The target is a stress-response A/B barrel domain-containing protein from Bacteroidota, possibly just one domain of it.

Target sequence: MIKHIVIWKFHESANGKTKAENIAEAVKRLLAMEGRIPGLLKIECGENITFNEAYWDLALYTEFDTENSLRIYETHPVHEEVKKCLALVRDKRVALDYMV

Starting nanobody, numbered sequentially along the chain: QVQLVESGGGLVRTGGSLRLSCAASGSFSSDYFMKWYRQAPGLQREWIATIDTENETAYASSVEGRFTGSRENEETVYLYLNNLEPEDTAVYYCEVFDDDIQIEYWGQGTQVTVSS

Predicted starting complex, target first:
């Protein structure tokens, strides 16, 4: 089981939309990947609930059956479309992959 | 490694215009977005624009309608600064984040000074 975690920080405004509006669109697009990418077993997306400027804005938690499935996901057209949309409005991104 | 060099800064009067450029050199491991930031004296760095590889753009509300970003080619982007005001005085930086290796690259910055 491969776990892939991504955390984003968003700009305060972008594309004529607020941070909250851009986060909501990102959540919609990320969750829409469910069932469309082979080997993507679980997808969960959550906004930060702690009011603290040091905390980032949005987390994605995903599970894959194999490391190869994760590599396929990284270049899958469905994922690439979501990645392009997020990149215009997000500030920073970090990721972590681990196996259990 | 990626190197970024900004240019085109200078002194301009209120209401004036400038074109900034950012030239990237070196090896890239993937497609990347070029971003513009600025930092006024005593303030934190502020994001102002993003230009993607297909010339799609996003702007901070503070500059929307006055600043226009554009990609000339794979290595060069411009930022057109119009209707400049004294509060636009800042060092302007370009930035690239390579998602594949999770590394930030920054230019040295170019000074824009807007006189009243």

All structures and binding outcomes here are computed predictions, and none comes from an experiment.

Q: Is F28L predicted to hold the target more firmly than the reference, which for now is the starting nanobody?

A: No, about as firmly. Binder Phe28 lies in CDR1 and has no lasting contact with the target, and neither does the smaller leucine. The reference stays as it is.

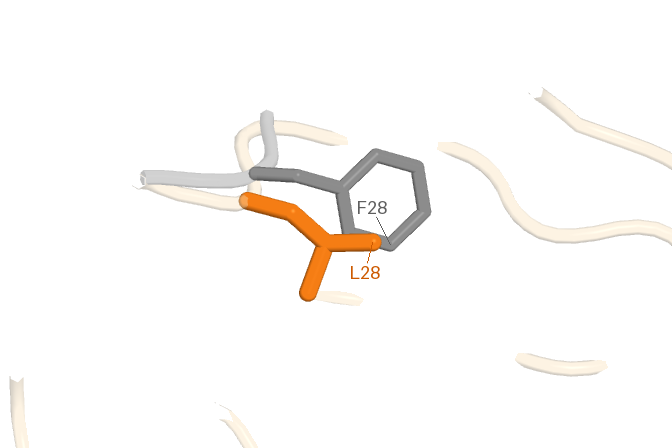
Close-up of F28L, with the old side chain gray and the new one orange; target residues, blue in these close-ups, are too distant to be drawn here. These views use one predicted model apiece and draw its polar contacts as dashes; the description keeps to bonds found in a majority of the models.

Q: If D99Q+D100E were adopted, would it be worth keeping for predicted binding?

A: No, modelled binding declines. In CDR3, Asp99 forms a salt bridge with target Arg90, which the neutral glutamine only grazes. Binder residue 100 makes no steady contact as either acid. The lost charge pair is the likelier cause, though the two mutations arrive together.

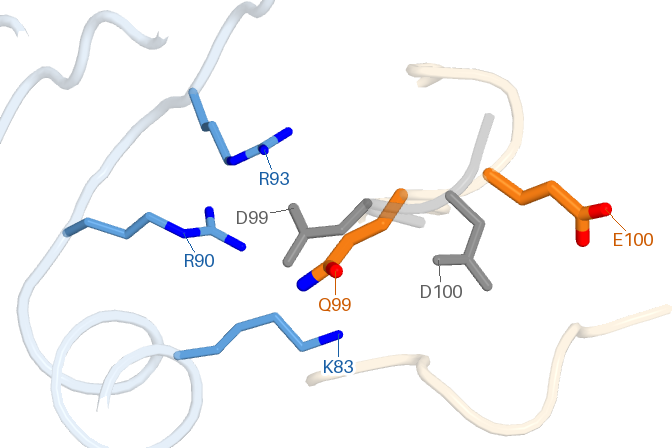
Close-up of D99Q+D100E with target Lys83, Arg90 and Arg93.

Q: True or false: the K35H+E56I mutant is expected to bind less tightly than the reference.

A: True, it is predicted to bind less tightly. Lys35 in CDR1 hydrogen-bonds to target His11 and the backbone of target Arg90, while Glu56 in CDR2 only brushes target Leu88. The mutant cannot be placed reliably on the target, so its contacts are unknown. A shorter, mostly neutral histidine may be a poor stand-in for lysine, but E56I could share the blame.

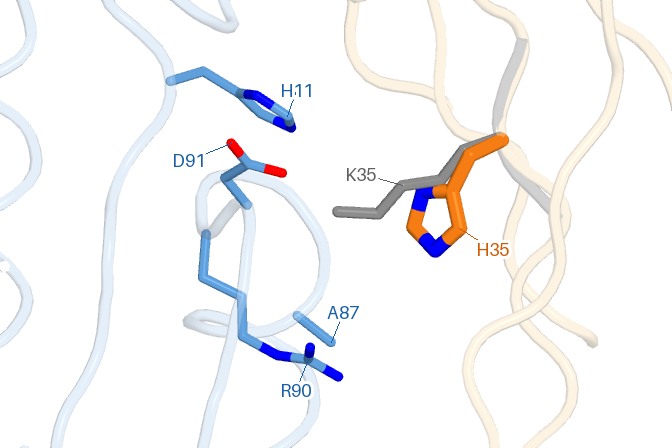
Close-up of K35H with target His11, Ala87, Arg90 and Asp91.

Q: Does A58F+D100E undermine the reference's modelled hold on the target?

A: Yes, predicted binding weakens. Ala58 in CDR2 rests against target Leu88, whereas binder Asp100 has no regular partner. Again no trustworthy bound arrangement emerges. A phenyl ring may be too large for a spot that a methyl group fills, although this pair cannot isolate that effect.

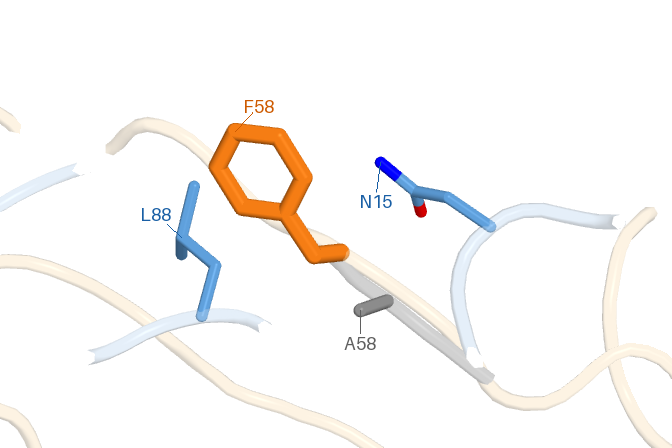
Close-up of A58F with target Asn15 and Leu88.

Q: Say we engineer F33L+F97V into the binder. Gain, loss, or no real change in predicted binding?

A: A predicted gain, and this mutant becomes the reference. In CDR1, Leu33 sits against target Ala87, as Phe33 does. In CDR3, Phe97 skims target Arg90 and Arg93, and Val97 skims only Arg90. Smaller hydrophobic side chains may settle more easily beside the target helix, but the contacts hardly change and do not show which mutation helps.

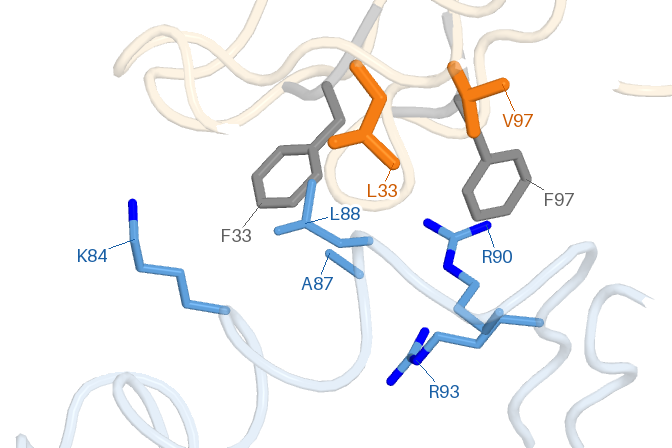
Close-up of F33L+F97V with target Lys84, Ala87, Leu88, Arg90 and Arg93.

Q: Imagine a binder that differs from the reference only by I103K. How would its computed affinity compare?

A: Comparable, with predicted affinity roughly unchanged. Neither isoleucine nor lysine at this CDR3 position engages the target, which may be why such a large change in chemistry matters so little. The reference keeps Ile103.

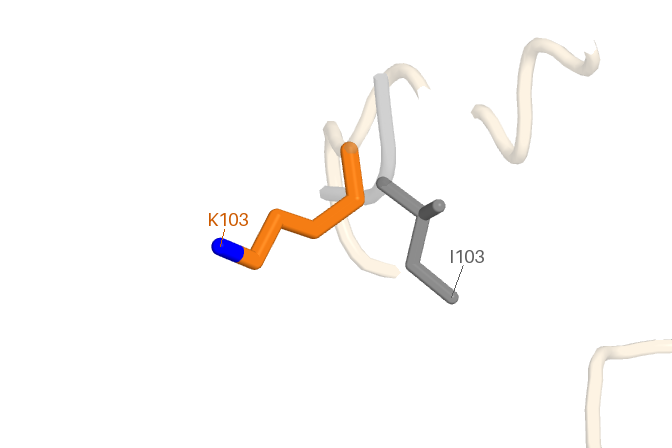
Close-up of I103K, with no target residue near enough to be drawn.

Q: What about T50V: does it leave the target more firmly bound in the model?

A: Yes, more firmly by prediction, and it is carried forward. Thr50 in CDR2 lies against target Leu88, and valine preserves that contact with nearly the same shape. Replacing a hydroxyl with a methyl plausibly gives the leucine a better, wholly nonpolar partner. Nearby, binder Ala58 gains contact with target Asn15, while binder Asp52 eases away from Leu88.

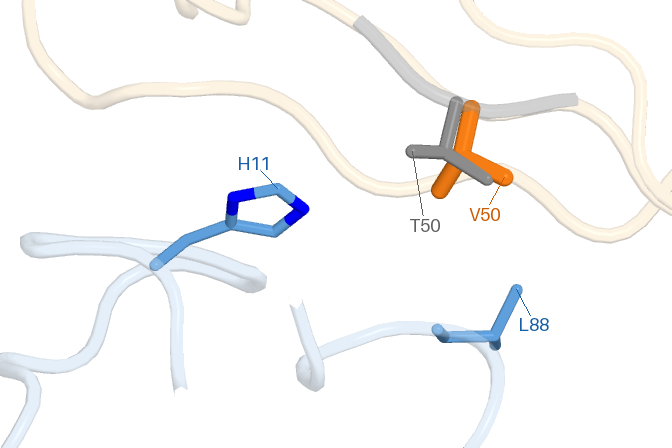
Close-up of T50V with target His11 and Leu88.

Q: Would T57H+A58G be worth keeping, as far as computed binding goes?

A: No, predicted binding declines. In CDR2, Thr57 lightly touches target Leu88, and His57 is similarly marginal against Leu88 and target Asn15. Binder Ala58 nestles against both, but glycine only grazes them. A new hydrogen bond from the backbone of binder Tyr59 to Asn15 does not compensate. Losing the alanine methyl may cost packing and loosen the chain, though the histidine's share is unknown.

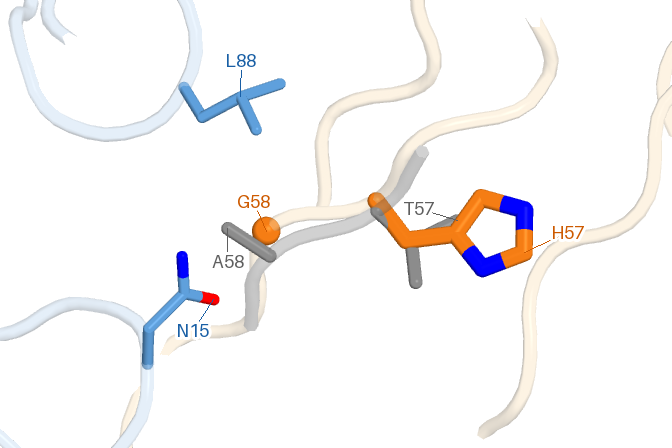
Close-up of T57H+A58G with target Asn15 and Leu88.

Q: True or false: Y59I+Q102Y gives looser predicted binding than the reference.

A: True, the modelled binding is looser. Tyr59 in CDR2 bonds backbone to backbone with target Asn15. Isoleucine retains this, and the backbones of binder Ile59 and Thr57 add hydrogen bonds to Asn15, but binder Ala58 loses its packing there. In CDR3, neither Gln102 nor Tyr102 holds a contact. The visible changes center on position 59, but the pair alone cannot assign the loss.

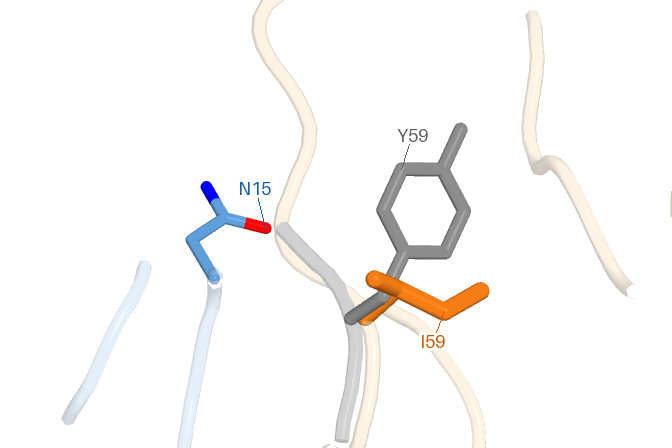
Close-up of Y59I with target Asn15.

Q: Does L33F+A58F undercut what the reference is predicted to do well?

A: Yes, modelled binding falls sharply. Binder Leu33 meets target Ala87, and binder Ala58 meets target Asn15 and Leu88. With phenylalanine at both, no dependable complex is predicted. Both mutants containing Phe58 have now lost a clear placement, which suggests crowding there. Restoring Phe33 may also undo part of the earlier gain.

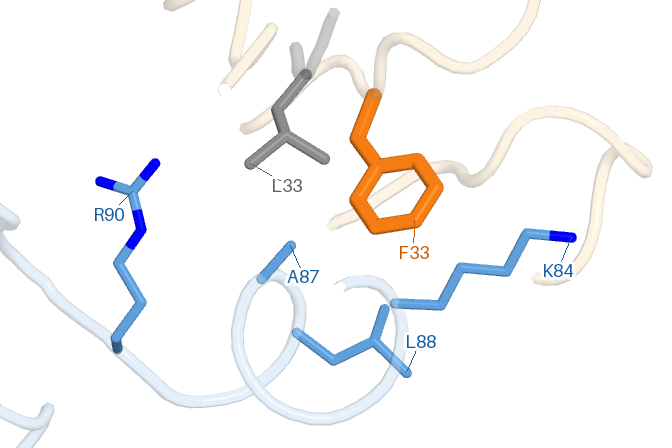
Close-up of L33F with target Lys84, Ala87, Leu88 and Arg90.

Q: Suppose we put D52Y+Y59P into CDR2. Is the prediction a gain, a loss, or no real change?

A: A predicted loss. Binder Asp52 is only just in reach of target Leu88, while Tyr52 lies against target Lys84 and Ala87. The salt bridge to Lys84 passes from binder Glu54 to Glu56. Proline, which has no backbone NH, gives up binder Tyr59's hydrogen bond with target Asn15, and binder Ser61 loses its backbone bond to target Ser13. Disturbing the hold on this target loop may outweigh the new packing, though either mutation could be responsible.

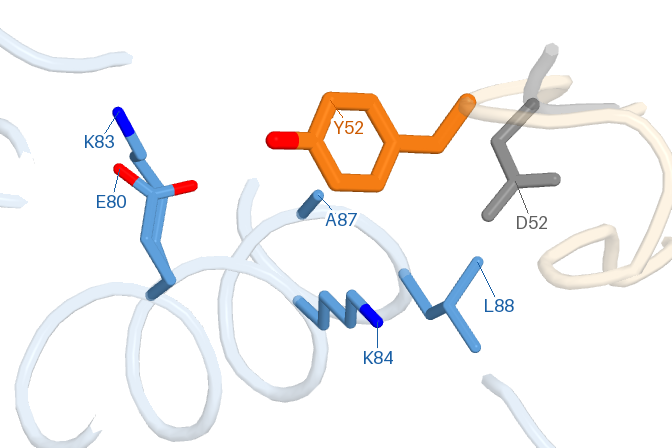
Close-up of D52Y with target Glu80, Lys83, Lys84, Ala87 and Leu88.

Q: Picture the reference with D100F as its only mutation. Where does its expected affinity stand?

A: About level with the reference in the prediction. Asp100 in CDR3 now forms a salt bridge with target Lys83, and phenylalanine gives that up without finding another partner. The bridge seems dispensable, as charge pairs exposed to water often are. The reference is unchanged.

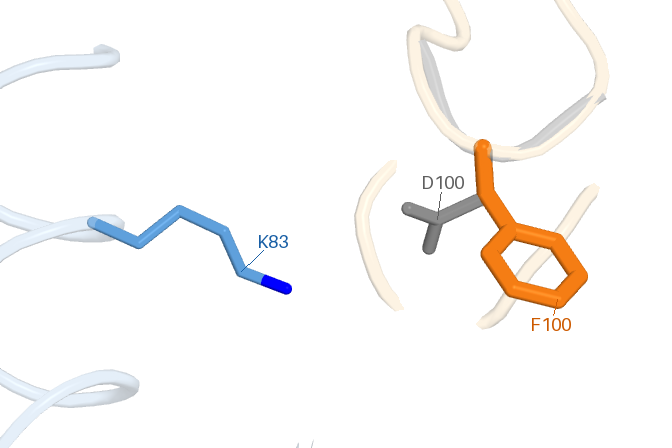
Close-up of D100F with target Lys83.

Q: Does Y59I on its own leave the target more firmly bound, by computation, than the reference does?

A: No, the predicted hold is less firm. As before, binder Ile59 keeps the backbone link to target Asn15, it and binder Thr57 add hydrogen bonds there, and binder Ala58 loses its packing on that residue. Y59I is therefore enough to cause a decline without Q102Y. Isoleucine branches close to the backbone and may shift this stretch unfavorably, so extra hydrogen bonds need not mean a better fit.

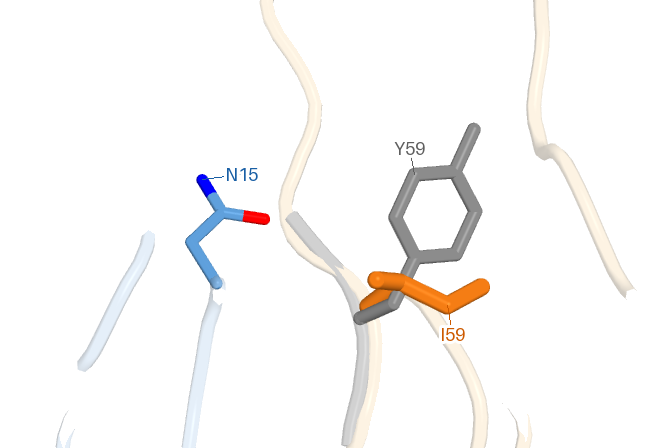
Close-up of Y59I with target Asn15.

Q: If we adopted D99E+Q102Y, would the predictions support keeping it?

A: Yes, computed binding improves, and this is the new reference. In CDR3, Glu99 preserves Asp99's salt bridge with target Arg90 and adds a hydrogen bond from its backbone to target Lys83. Binder Gln102 has no steady partner, but Tyr102 lies against target Arg93, and aromatic rings suit arginine's flat, charged end. Binder Lys35 loses a bond to the backbone of target Asp91.

Tyr102 makes no such contact in the earlier mutant with Asp99 and Ile59, so its placement may depend on the rest of the binder. Neither mutation can take sole credit.

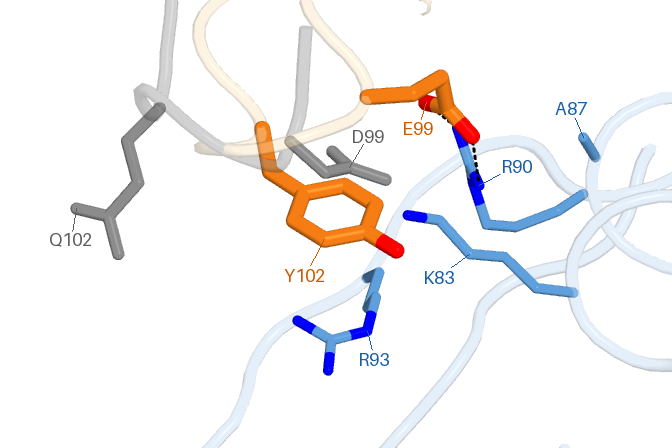
Close-up of D99E+Q102Y with target Lys83, Ala87, Arg90 and Arg93.

Q: True or false: the Y59M+Y102R mutant is modelled to bind less tightly than the reference.

A: True, and the predicted drop is large. Binder Tyr59 now only skirts target Ser13, Ala14 and Asn15, as does methionine. Binder Arg102 loses the tyrosine's contact with target Arg93. Hydrogen bonds also vanish between binder Lys35 and target Arg90, binder Glu64 and target Gly16, and binder Glu99 and target Lys83. Trading a ring for a positive charge near an arginine is the likelier culprit, though Y59M is not tested alone.

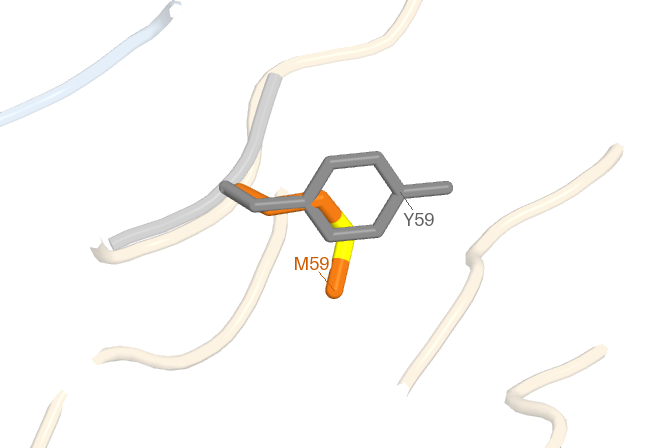
Close-up of Y59M, with no target residue close enough to appear.

Q: Does Y59R undermine the reference's predicted grip?

A: No, it keeps pace in the model. Where binder Tyr59 only skims the target loop, Arg59 bonds backbone to backbone with target Asn15, while binder Glu64 loses its bond to target Gly16. These changes may offset each other. Position 59 evidently does not require a ring, but the reference retains its tyrosine.

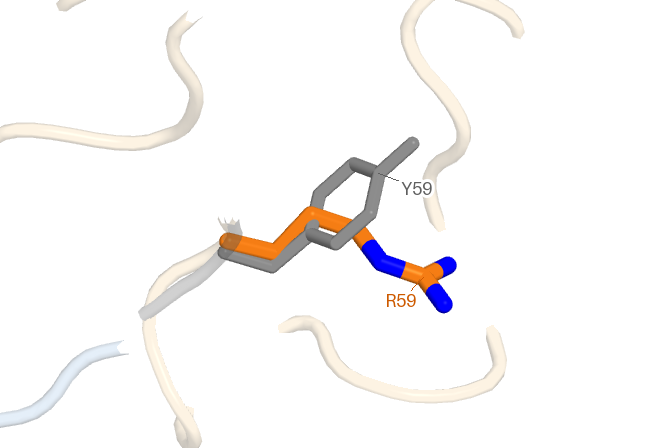
Close-up of Y59R, with no target residue within drawing range.

Q: Say we introduce D31E. Should we expect a gain, a loss, or no real change in binding?

A: No real change is predicted. Asp31 in CDR1 forms a salt bridge with target Lys83 but also sits near the like charge of target Glu80. Glutamate keeps neither contact, so an attraction and a repulsion may disappear together. Asp31 stays.

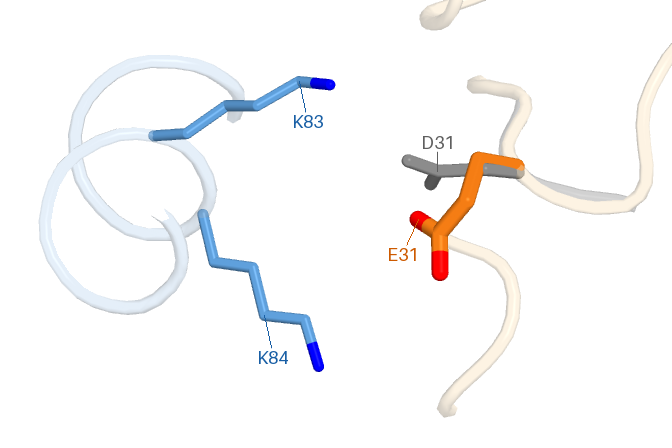
Close-up of D31E with target Lys83 and Lys84.

Q: Imagine the reference altered only by D31Q+E99Q. How would its modelled affinity compare?

A: Predicted affinity is lower than the reference's. Binder Gln31 loses the bridge to target Lys83 and merely brushes target Glu80. Binder Gln99 keeps the backbone bond to Lys83 but offers target Arg90 only a hydrogen bond in place of a salt bridge. Binder Glu64 also lets go of target Gly16. Since D31E sheds its bridge harmlessly and both Gln99 mutants decline, the charge at 99 probably matters more, though it is never changed alone.

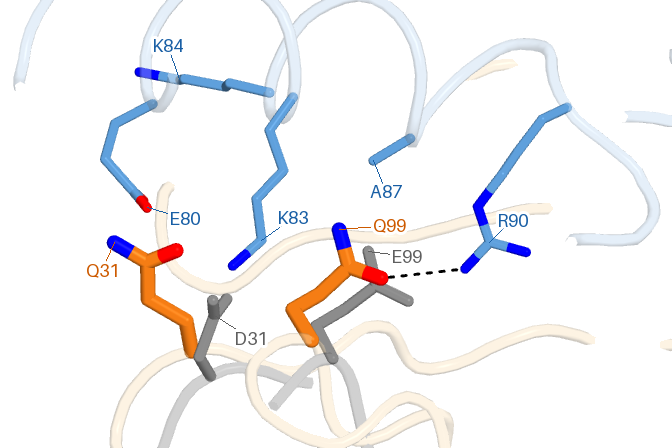
Close-up of D31Q+E99Q with target Glu80, Lys83, Lys84, Ala87 and Arg90.

The best design overall carries F33L+T50V+F97V+D99E+Q102Y. It is predicted to bind far better than the starting nanobody, with moderate confidence in its modelled interface.

Final sequence: QVQLVESGGGLVRTGGSLRLSCAASGSFSSDYLMKWYRQAPGLQREWIAVIDTENETAYASSVEGRFTGSRENEETVYLYLNNLEPEDTAVYYCEVVDEDIYIEYWGQGTQVTVSS

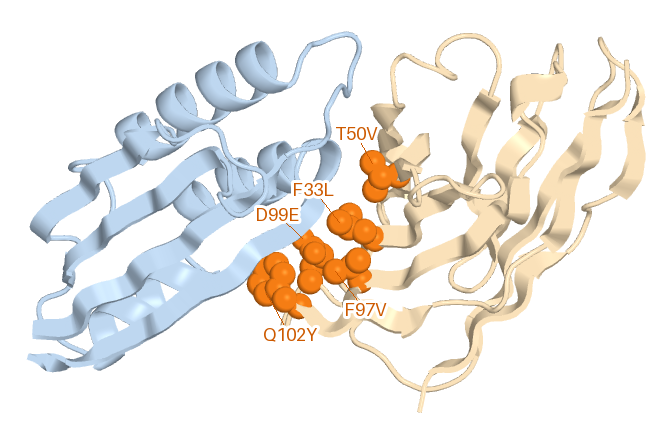
The whole final complex, with the target pale blue, the binder pale orange and the side chains that differ from the start as orange spheres.

Against target Ala87 and Leu88, the predictions favor compact nonpolar side chains on the binder: Leu33, Val50 and Ala58, accompanied by Val97 near target Arg90. Only Val50 is shown to help by itself. Against the target's basic patch, they favor acids and a ring, with binder Glu99 pairing with Arg90, Glu104 with Lys92, and Tyr102 lying on Arg93.

The favored design also keeps binder Lys35 bonded to the Arg90 backbone, despite their like charges. Framework residues hold the target's loop, with Trp47 against target His11 and Ala14, Ser61 bonded to target Ser13, and Glu64 bonded to target Gly16. These framework residues and Glu104 are never mutated, so their importance is inferred from contacts alone.

The predictions disfavor isoleucine at binder position 59. With less certainty, because the mutations come in pairs, they also argue against histidine at 35, phenylalanine or glycine at 58, proline at 59, neutral glutamine at 99 and arginine at 102. The single mutations at binder positions 28, 31, 100 and 103 make little difference to predicted binding.